Target, uridine phosphorylase: MNETIVAEKRGEVVVPNRWEDGGHPIYEIEHLGKRLAFFHPGVGAPLAAGLLEEAIAFGCRKFVVCGGCGALDKSLTVGKLILVESAVRDEGVSYHYIQPGREIKTQPRALNALRSTLTRRGIPFVSGKTWTTDAPYRETQSMIDARRAEGCLTVEMEAASLLAVAQFRDVLLGQILYSGDDLSGDSWDTRGWQSRREVRESLFWLAADACLEM

Starting minibinder, 73 residues: MKGILEEFIPDQPDGSVIVLEWPDVSNREDLVEYYARKAFGDASPEHRERVREFLDSSDMGLRKRMTLRLLGE

This is the structural model for those sequences.
């Protein structure tokens, strides 16, 4: 697909943001009379944290992450978005930013703003802890059991690192996760969503609204 | 019929998106002036050109140095 044509139809690239692995453009749109932007942080904490640092350097101070995750107990998360209250720091990036510790919490202001948006829109969600890992192929059953025992609902690869950067740089960042399993089957029908594209688009605009309301 | 994500994201597997509020600056040249003053203390032609190079560069050394300067380090 021609990325230039796609960008021209929906918004302008404000920063091409080229790295050695390719471009990570920041796109600008207008929403509700405000200037919003968005970008894809890739996968993995080092890249996502680096791109976040650059966005902060550009003067951005409010962020909403809308990302995928694995569910550790589907009985607790089926049919719901996951609002990140905290993240287990099973990754290296956060230790470069904040003091050593087991987990990091979402700032109350960001968390409360996202909760308010989700509640006001009638979006089913659960709030809880995620597990941030550098090593997805080491998600063994014993590791999963241990993370479930300490209250983790989900696993992903960026949340703790992004929260650490945001805390260190004194910016607001909140996170809404969705499980890939919930996008692939009938579990999403309870929310009236018909396809993965419709779910992604709805989540994007939800994140946009939350960002403006933060 | 296409949504905003399909038009800005190619037909590829799911990816995360970070949404942010962009600073209220009118255009690229105003951004260049703002960044030059913030990073170097003035917006001389030389400093503006360094900011433009940064905005368009894939050189990670240049990007790290400029990013850190803008972050106040």
């Amino acid at each position: 697909m021609n990325e230039t044509i796609v960008a021209e139809k929906r918004g302008e690239v404000v920063v091409p943001n080229r790295w050695e692995d390719g471009g990570h453009p920041i796109y600008e749109i207008e929403h509700l009379g405000k200037r919003l932007a968005f970008f894809h942080p890739g996968v993995g904490a080092p890249l996502a944290a680096g791109l976040l640092e650059e966005a902060i350097a550009f003067g951005c101070r409010k962020f909403v992450v809308c990302g995928g995750c694995g569910a550790l107990d589907k009985s607790l998360t089926v049919g719901k978005l996951i609002l990140v209250e905290s993240a287990v720091r099973d990754e290296g990036v956060s230790y470069h930013y904040i003091q050593p510790g087991r987990e990091i919490k979402t700032q109350p202001r960001a968390l409360n703003a996202l909760r308010s948006t989700l509640t006001r829109r009638g979006i089913p969600f659960v709030s809880g802890k995620t597990w941030t890992t550098d090593a997805p192929y080491r998600e063994t059953q014993s590791m999963i059991d241990a993370r479930r025992a300490e209250g983790c609902l989900t696993v992903e690869m960026e949340a703790a690192s992004l929260l650490a950067v945001a805390q260190f740089r004194d910016v607001l960042l909140g996170q809404i996760l969705y499980s890939g399993d919930d996008l692939s089957g009938d579990s999403w029908d309870t929310r009236g969503w018909q396809s993965r594209r419709e779910v992604r688009e709805s989540l994007f605009w939800l994140a946009a609204d939350a960002c403006l309301e933060m | 019929m296409k949504g905003i994500l399909e038009e800005f994201i190619p037909d590829q597997p799911d990816g995360s998106v970070i949404v942010l509020e962009w600073p209220d600056v009118s255009n690229r040249e105003d951004l260049v002036e703002y960044y030059a003053r913030k990073a170097f203390g003035d917006a001389s032609p030389e400093h503006r050109e360094r900011v433009r190079e940064f905005l368009d560069s894939s050189d990670m050394g240049l990007r790290k140095r400029m990013t850190l300067r803008l972050l106040g380090e």

The site combined target strands with neighbouring helices and loops. Binder residues 17 to 21 formed a strand whose backbone hydrogen-bonded to target Ala37 and Phe39 on one side and Lys62, Val64 and Cys66 on the other. Binder helices lay against the target helix bearing Ala57 and Phe58. All structures and outcomes here were computed predictions about the interface, not measurements.

Each step made one swap in the baseline, meaning the best design so far. A swap was carried forward only if it improved predicted binding.

## Step 1: Leu71Ile

The Leu71Ile variant was predicted to bind less tightly than the baseline. Leu71, in the binder's fourth helix, had rested against target Ile56, Ala57 and Arg169. Isoleucine is equally large but branches closer to the backbone, which may have suited this helical position less well. The variant could not be placed reliably on the target, so its contacts could not confirm this.

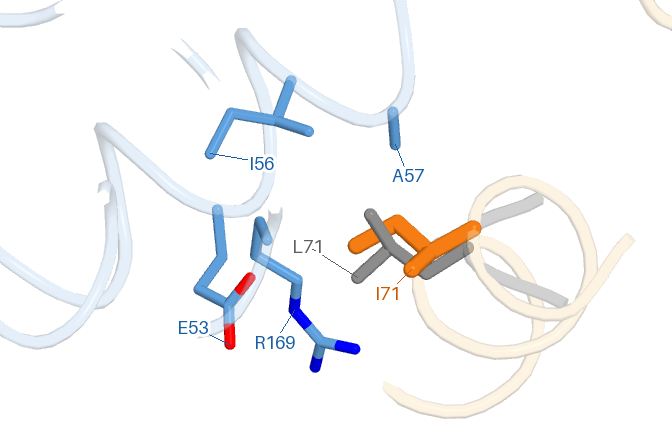
Leu71Ile, with the old side chain in gray, the new one in orange, and target Glu53, Ile56, Ala57 and Arg169 in blue. Throughout, dashed lines are the polar contacts of just the one model drawn; the description keeps to bonds found in a majority of the models.

## Step 2: Val25Asn

When introduced into this binder, Val25Asn had little effect on predicted binding. The backbone hydrogen bond from this loop position to target Arg35 gave way to a glancing contact, while binder Glu21 gained a salt bridge to target Lys34. These changes may have offset each other.

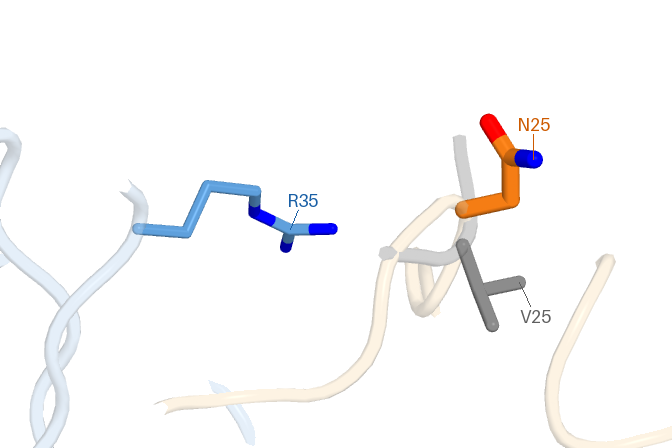
Val25Asn beside target Arg35.

## Step 3: Ile18Ala

Variant Ile18Ala behaved as a compromised binder in the predictions. On the binder strand, Ile18 had paired its backbone with target Phe39 and set its side chain among target Phe39, Pro41, Phe63, Val65 and Leu162. Alanine's methyl group probably left this hydrophobic space underfilled, although no dependable model of the variant complex emerged.

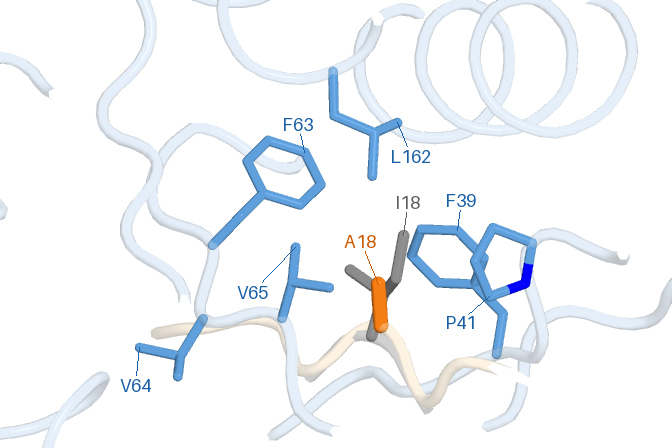
Ile18Ala among target Phe39, Pro41, Phe63, Val65 and Leu162.

## Step 4: Ile4Gly

Predicted binding by the Ile4Gly variant resembled that of the baseline. Ile4, in the binder's first helix, had no consistent partner, and glycine only grazed target Gly70 and Glu139. Elsewhere, binder Trp22 picked up target Val15. In this baseline, the deleted side chain apparently had little to contribute.

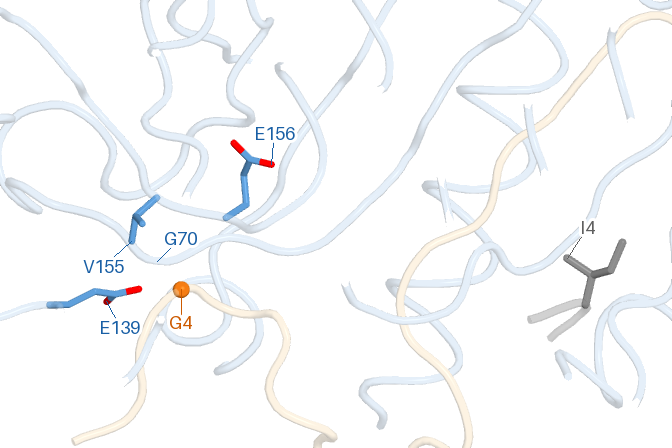
Ile4Gly near target Gly70 and Glu139, with the old binder laid onto the new pose.

## Step 5: Val17Leu

With Val17Leu, the modelled complex seemed about as tightly bound as before. Both residues touched target Phe38 and Phe204 and paired their backbone with target Cys66. The binder shifted its position, apparently accommodating the larger side chain without giving it new partners.

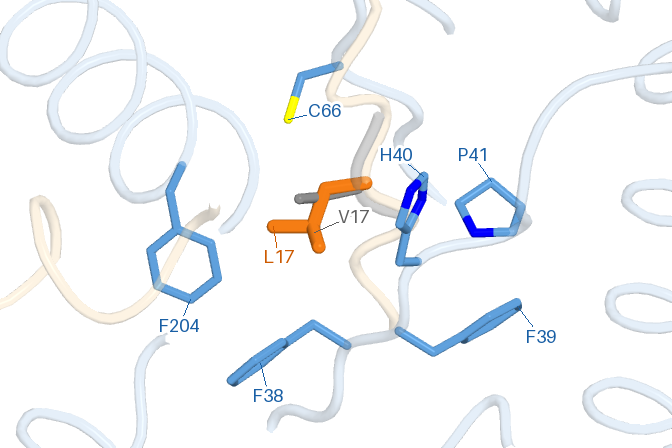
Val17Leu with target Phe38, Cys66 and Phe204.

## Step 6: Ile4Asp

When Ile4Asp was introduced, the computed verdict for binding was essentially no change. Neither residue held a lasting contact with the target, so the new charge probably stayed in solvent. Binder Pro23 lost its backbone hydrogen bond to target Arg35 at no evident cost.

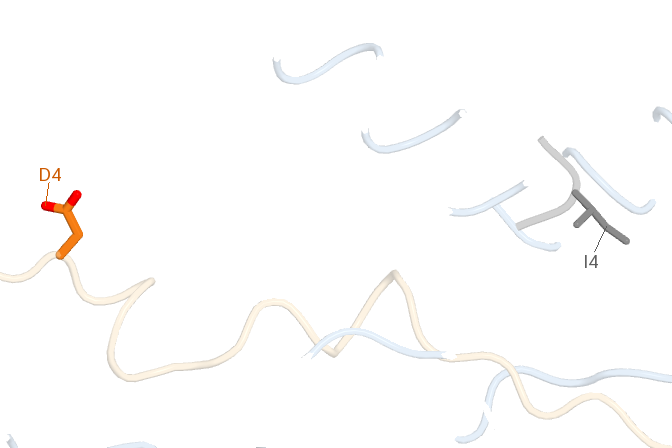
Ile4Asp, with the old binder laid onto the new pose and no target residue close enough to draw.

## Step 7: Ile9Phe

The Ile9Phe variant was expected to bind far more tightly than the baseline. Ile9, in a binder loop, had made no regular contact, whereas phenylalanine lay against target Tyr27, Phe38, Phe39 and His40. A broad, flat ring is well suited to such an aromatic patch.

The binder's first helix also engaged: its Ile4 met target Phe38, and the backbones of its Ile4 and Leu5 hydrogen-bonded to target Glu201. Anchoring the loop plausibly helped seat that helix. This variant became the baseline.

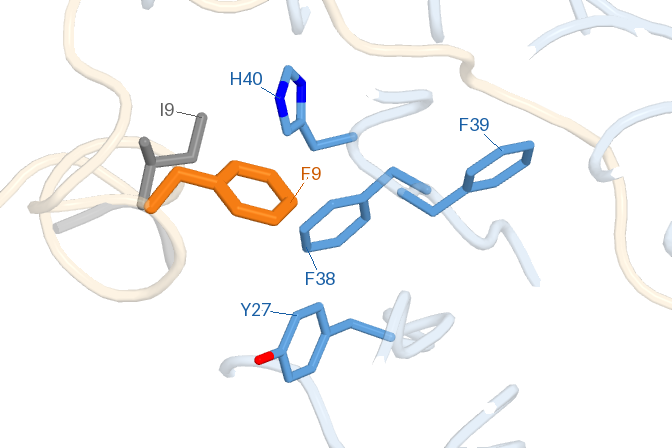
Ile9Phe with target Tyr27, Phe38, Phe39 and His40.

## Step 8: Leu71Ala

When introduced into this binder, Leu71Ala severely impaired predicted binding. Alanine gave up leucine's contacts with target Ile56 and Ala57 and scarcely reached target Arg169. Binder Val19 also lost target Ala207. Together with the isoleucine result, this suggested that position 71 depended on both the reach and the shape of leucine.

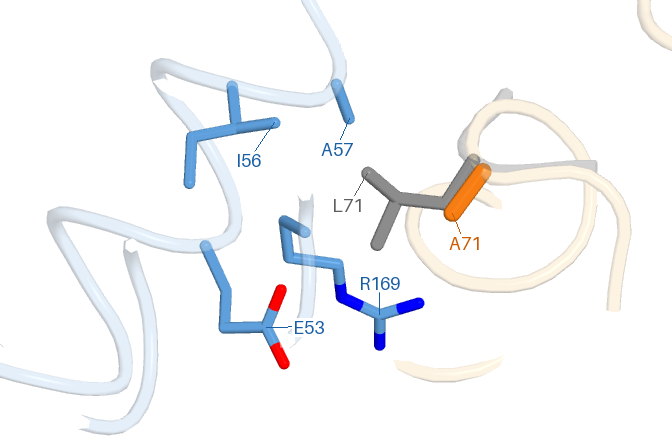
Leu71Ala opposite target Glu53, Ile56, Ala57 and Arg169.

## Step 9: Leu31Lys

Variant Leu31Lys was modelled as a binder roughly equivalent to the baseline. Leu31, in the binder's second helix, had only brushed target Val14. Lysine made fuller contact there and formed a salt bridge with target Glu28, but also brought its positive charge near target Arg35. Attraction and repulsion may have cancelled, a reminder to inspect every charge around a new salt bridge.

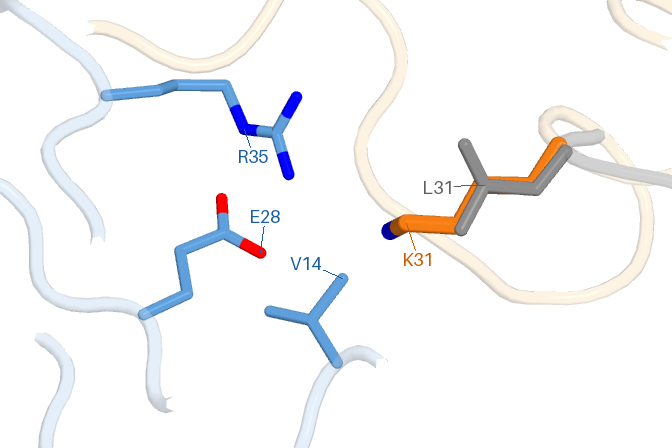
Leu31Lys near target Val14, Glu28 and Arg35.

## Step 10: Leu20Ala

Computed binding by the Leu20Ala variant was close to that of the baseline. This strand position kept its backbone hydrogen bond to target Ala37 and its contacts with target Cys60 and Phe63, but lost its packing against target Ala37 and Phe39. Binder Trp22 gained target Leu36, perhaps compensating. Trimming to alanine was thus tolerated here, unlike at position 18 on the same strand.

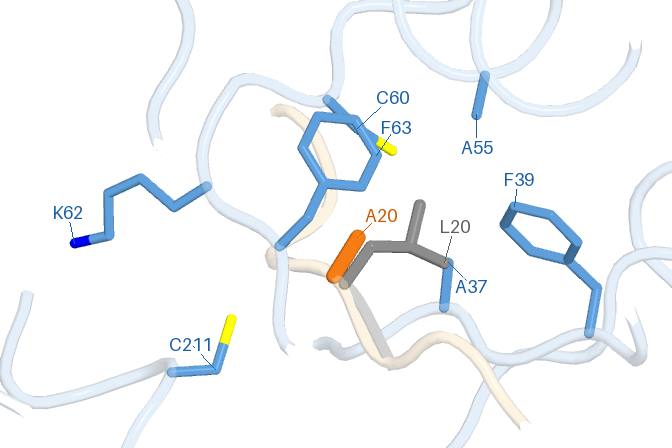
Leu20Ala among target Ala37, Phe39, Cys60 and Phe63.

## Step 11: Leu20Met

With Leu20Met, the modelled complex seemed more tightly bound. Methionine preserved leucine's contacts and extended to target Ile26 and Ala55, although binder Asp14 lost a salt bridge to target Arg196. Since alanine had matched leucine, the gain probably came from a flexible, unbranched chain reaching hydrophobic surface that neither could touch. The baseline became Ile9Phe/Leu20Met.

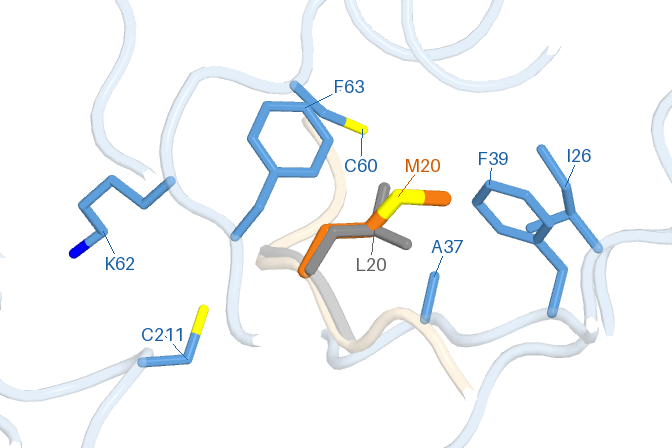
Leu20Met among target Ile26, Ala37, Phe39, Cys60 and Phe63.

## Step 12: Pro13Asp

When Pro13Asp was introduced, the computed verdict for binding was impairment. In this binder loop, proline's backbone hydrogen bond to target Arg200 was replaced by a salt bridge to target Arg197. Binder Gln12 gained hydrogen bonds to target His40 and Arg200, as did binder Asp14 to target Tyr178, while binder Val19 and Glu21 lost target Leu36 and Leu212, respectively. The added polar contacts did not explain the decline; losing proline's rigidity may have outweighed them.

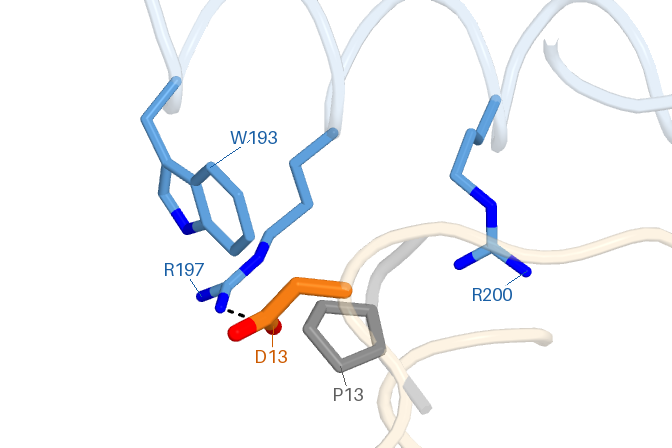
Pro13Asp near target Trp193, Arg197 and Arg200.

## Step 13: Leu31Phe

The Leu31Phe variant was predicted to bind about as well as the baseline. Leucine had no persistent contact in this design, and phenylalanine reached target Val14, while binder Glu21 lost its salt bridge to target Lys34. As with lysine, touching that target valine brought no net benefit.

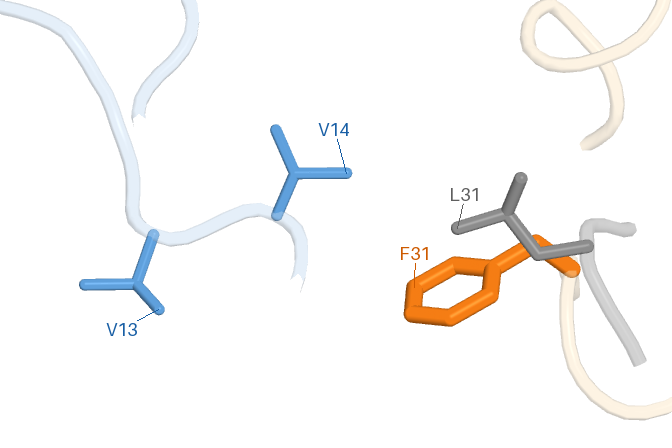
Leu31Phe beside target Val13 and Val14.

## Step 14: Tyr35Leu

When introduced into this binder, Tyr35Leu improved predicted binding. Tyr35, in the binder's second helix, had leaned on target Phe58 and hydrogen-bonded to its backbone; leucine kept only the nonpolar contact. Binder Asp14 regained its salt bridge to target Arg196, and binder Trp22 added target Glu28 and Leu36. Meanwhile, binder Val19 lost target Leu36, and binder Glu21 lost target Lys34 and Leu212.

The local contacts alone did not account for the gain. Possibly the smaller, helix-favoring leucine let nearby parts settle more comfortably. The baseline became Ile9Phe/Leu20Met/Tyr35Leu.

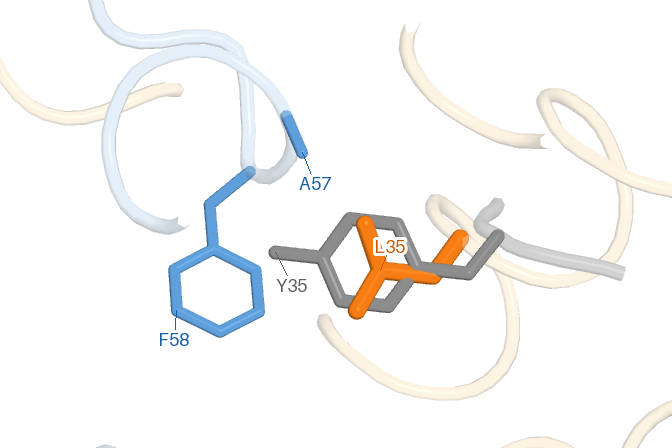
Tyr35Leu beside target Ala57 and Phe58.

## Step 15: Ile18Val

Variant Ile18Val behaved much like the baseline in the predictions. Valine no longer reached target Phe63 but retained the backbone pairing and the contacts with target Phe39, Pro41 and Val65. Binder Gln12 added a backbone hydrogen bond to target Arg200. A branched hydrophobic residue one carbon smaller apparently sufficed where alanine, in an earlier baseline, had not.

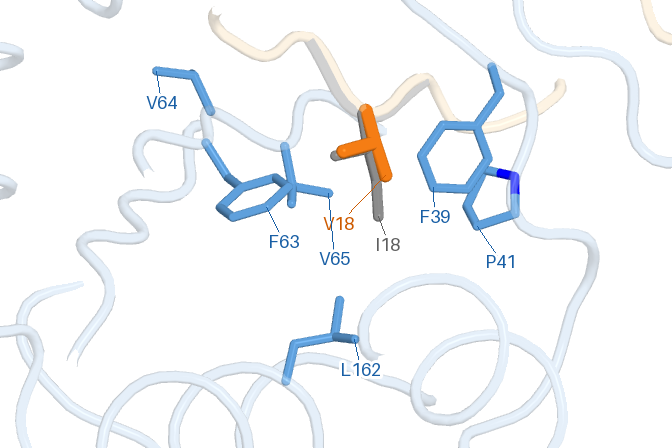
Ile18Val among target Phe39, Pro41, Phe63 and Val65.

## Step 16: Ser58Tyr

Predicted binding by the Ser58Tyr variant trailed that of the baseline. In a binder loop, serine had touched target Arg18 and Trp19, while tyrosine kept only the arginine. Binder Val19 lost target Ala207, and binder Trp22 lost packing against target Glu28 and Arg35. Contacts gained elsewhere, including a hydrogen bond from binder Trp22 to the backbone of target Phe58, did not make up the difference. The bulky ring may have fitted poorly and disturbed the wider interface.

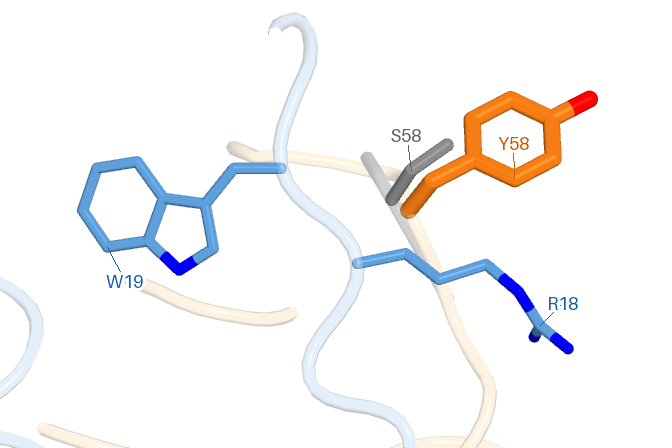
Ser58Tyr beside target Arg18 and Trp19.

## Step 17: Gly15Leu

With Gly15Leu, the modelled complex seemed more loosely bound. Leucine met target His40, but glycine's backbone hydrogen bond to target Arg200 disappeared, along with the salt bridge from binder Asp14 to target Arg196. Packing changed farther away too, with binder Arg63 losing target Trp19. Glycine permits backbone angles that leucine disfavors, so the swap probably distorted this binder loop.

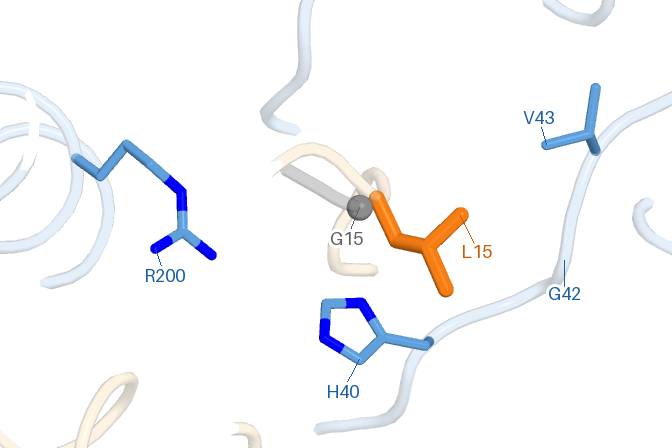
Gly15Leu near target His40, Gly42, Val43 and Arg200.

## The resulting design

The best design was Ile9Phe/Leu20Met/Tyr35Leu. It had a confidently modelled interface and was predicted to bind far better than the start.

Its sequence: MKGILEEFFPDQPDGSVIVMEWPDVSNREDLVEYLARKAFGDASPEHRERVREFLDSSDMGLRKRMTLRLLGE

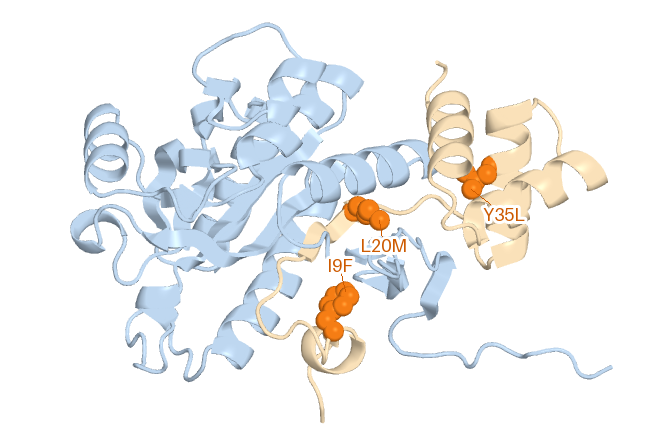
The whole final complex, with the target in pale blue, the binder in pale orange and the side chains that differ from the start as orange spheres.

## What the target wanted

The predictions favored a binder strand at positions 17 to 21, paired through its backbone and supported by hydrophobic side chains: valine or leucine at 17, isoleucine or valine at 18, and methionine at 20. Binder Val19 and Trp22 also made broad contact but were never varied. Around this strand, the predictions favored phenylalanine at 9 against the target's aromatic patch, leucine at 35 against target Phe58, and leucine at 71 against target Ile56, Ala57 and Arg169.

Binder positions 25 and 31 tolerated the swaps tried. So did position 4, but only tests made before Phe9 brought it into the interface supported that.

The predictions argued against alanine at binder positions 18 or 71, isoleucine at 71, and tyrosine at 58. They also favored keeping Pro13 and Gly15 in the binder loop leading into the strand, where replacements made new contacts yet weakened computed binding.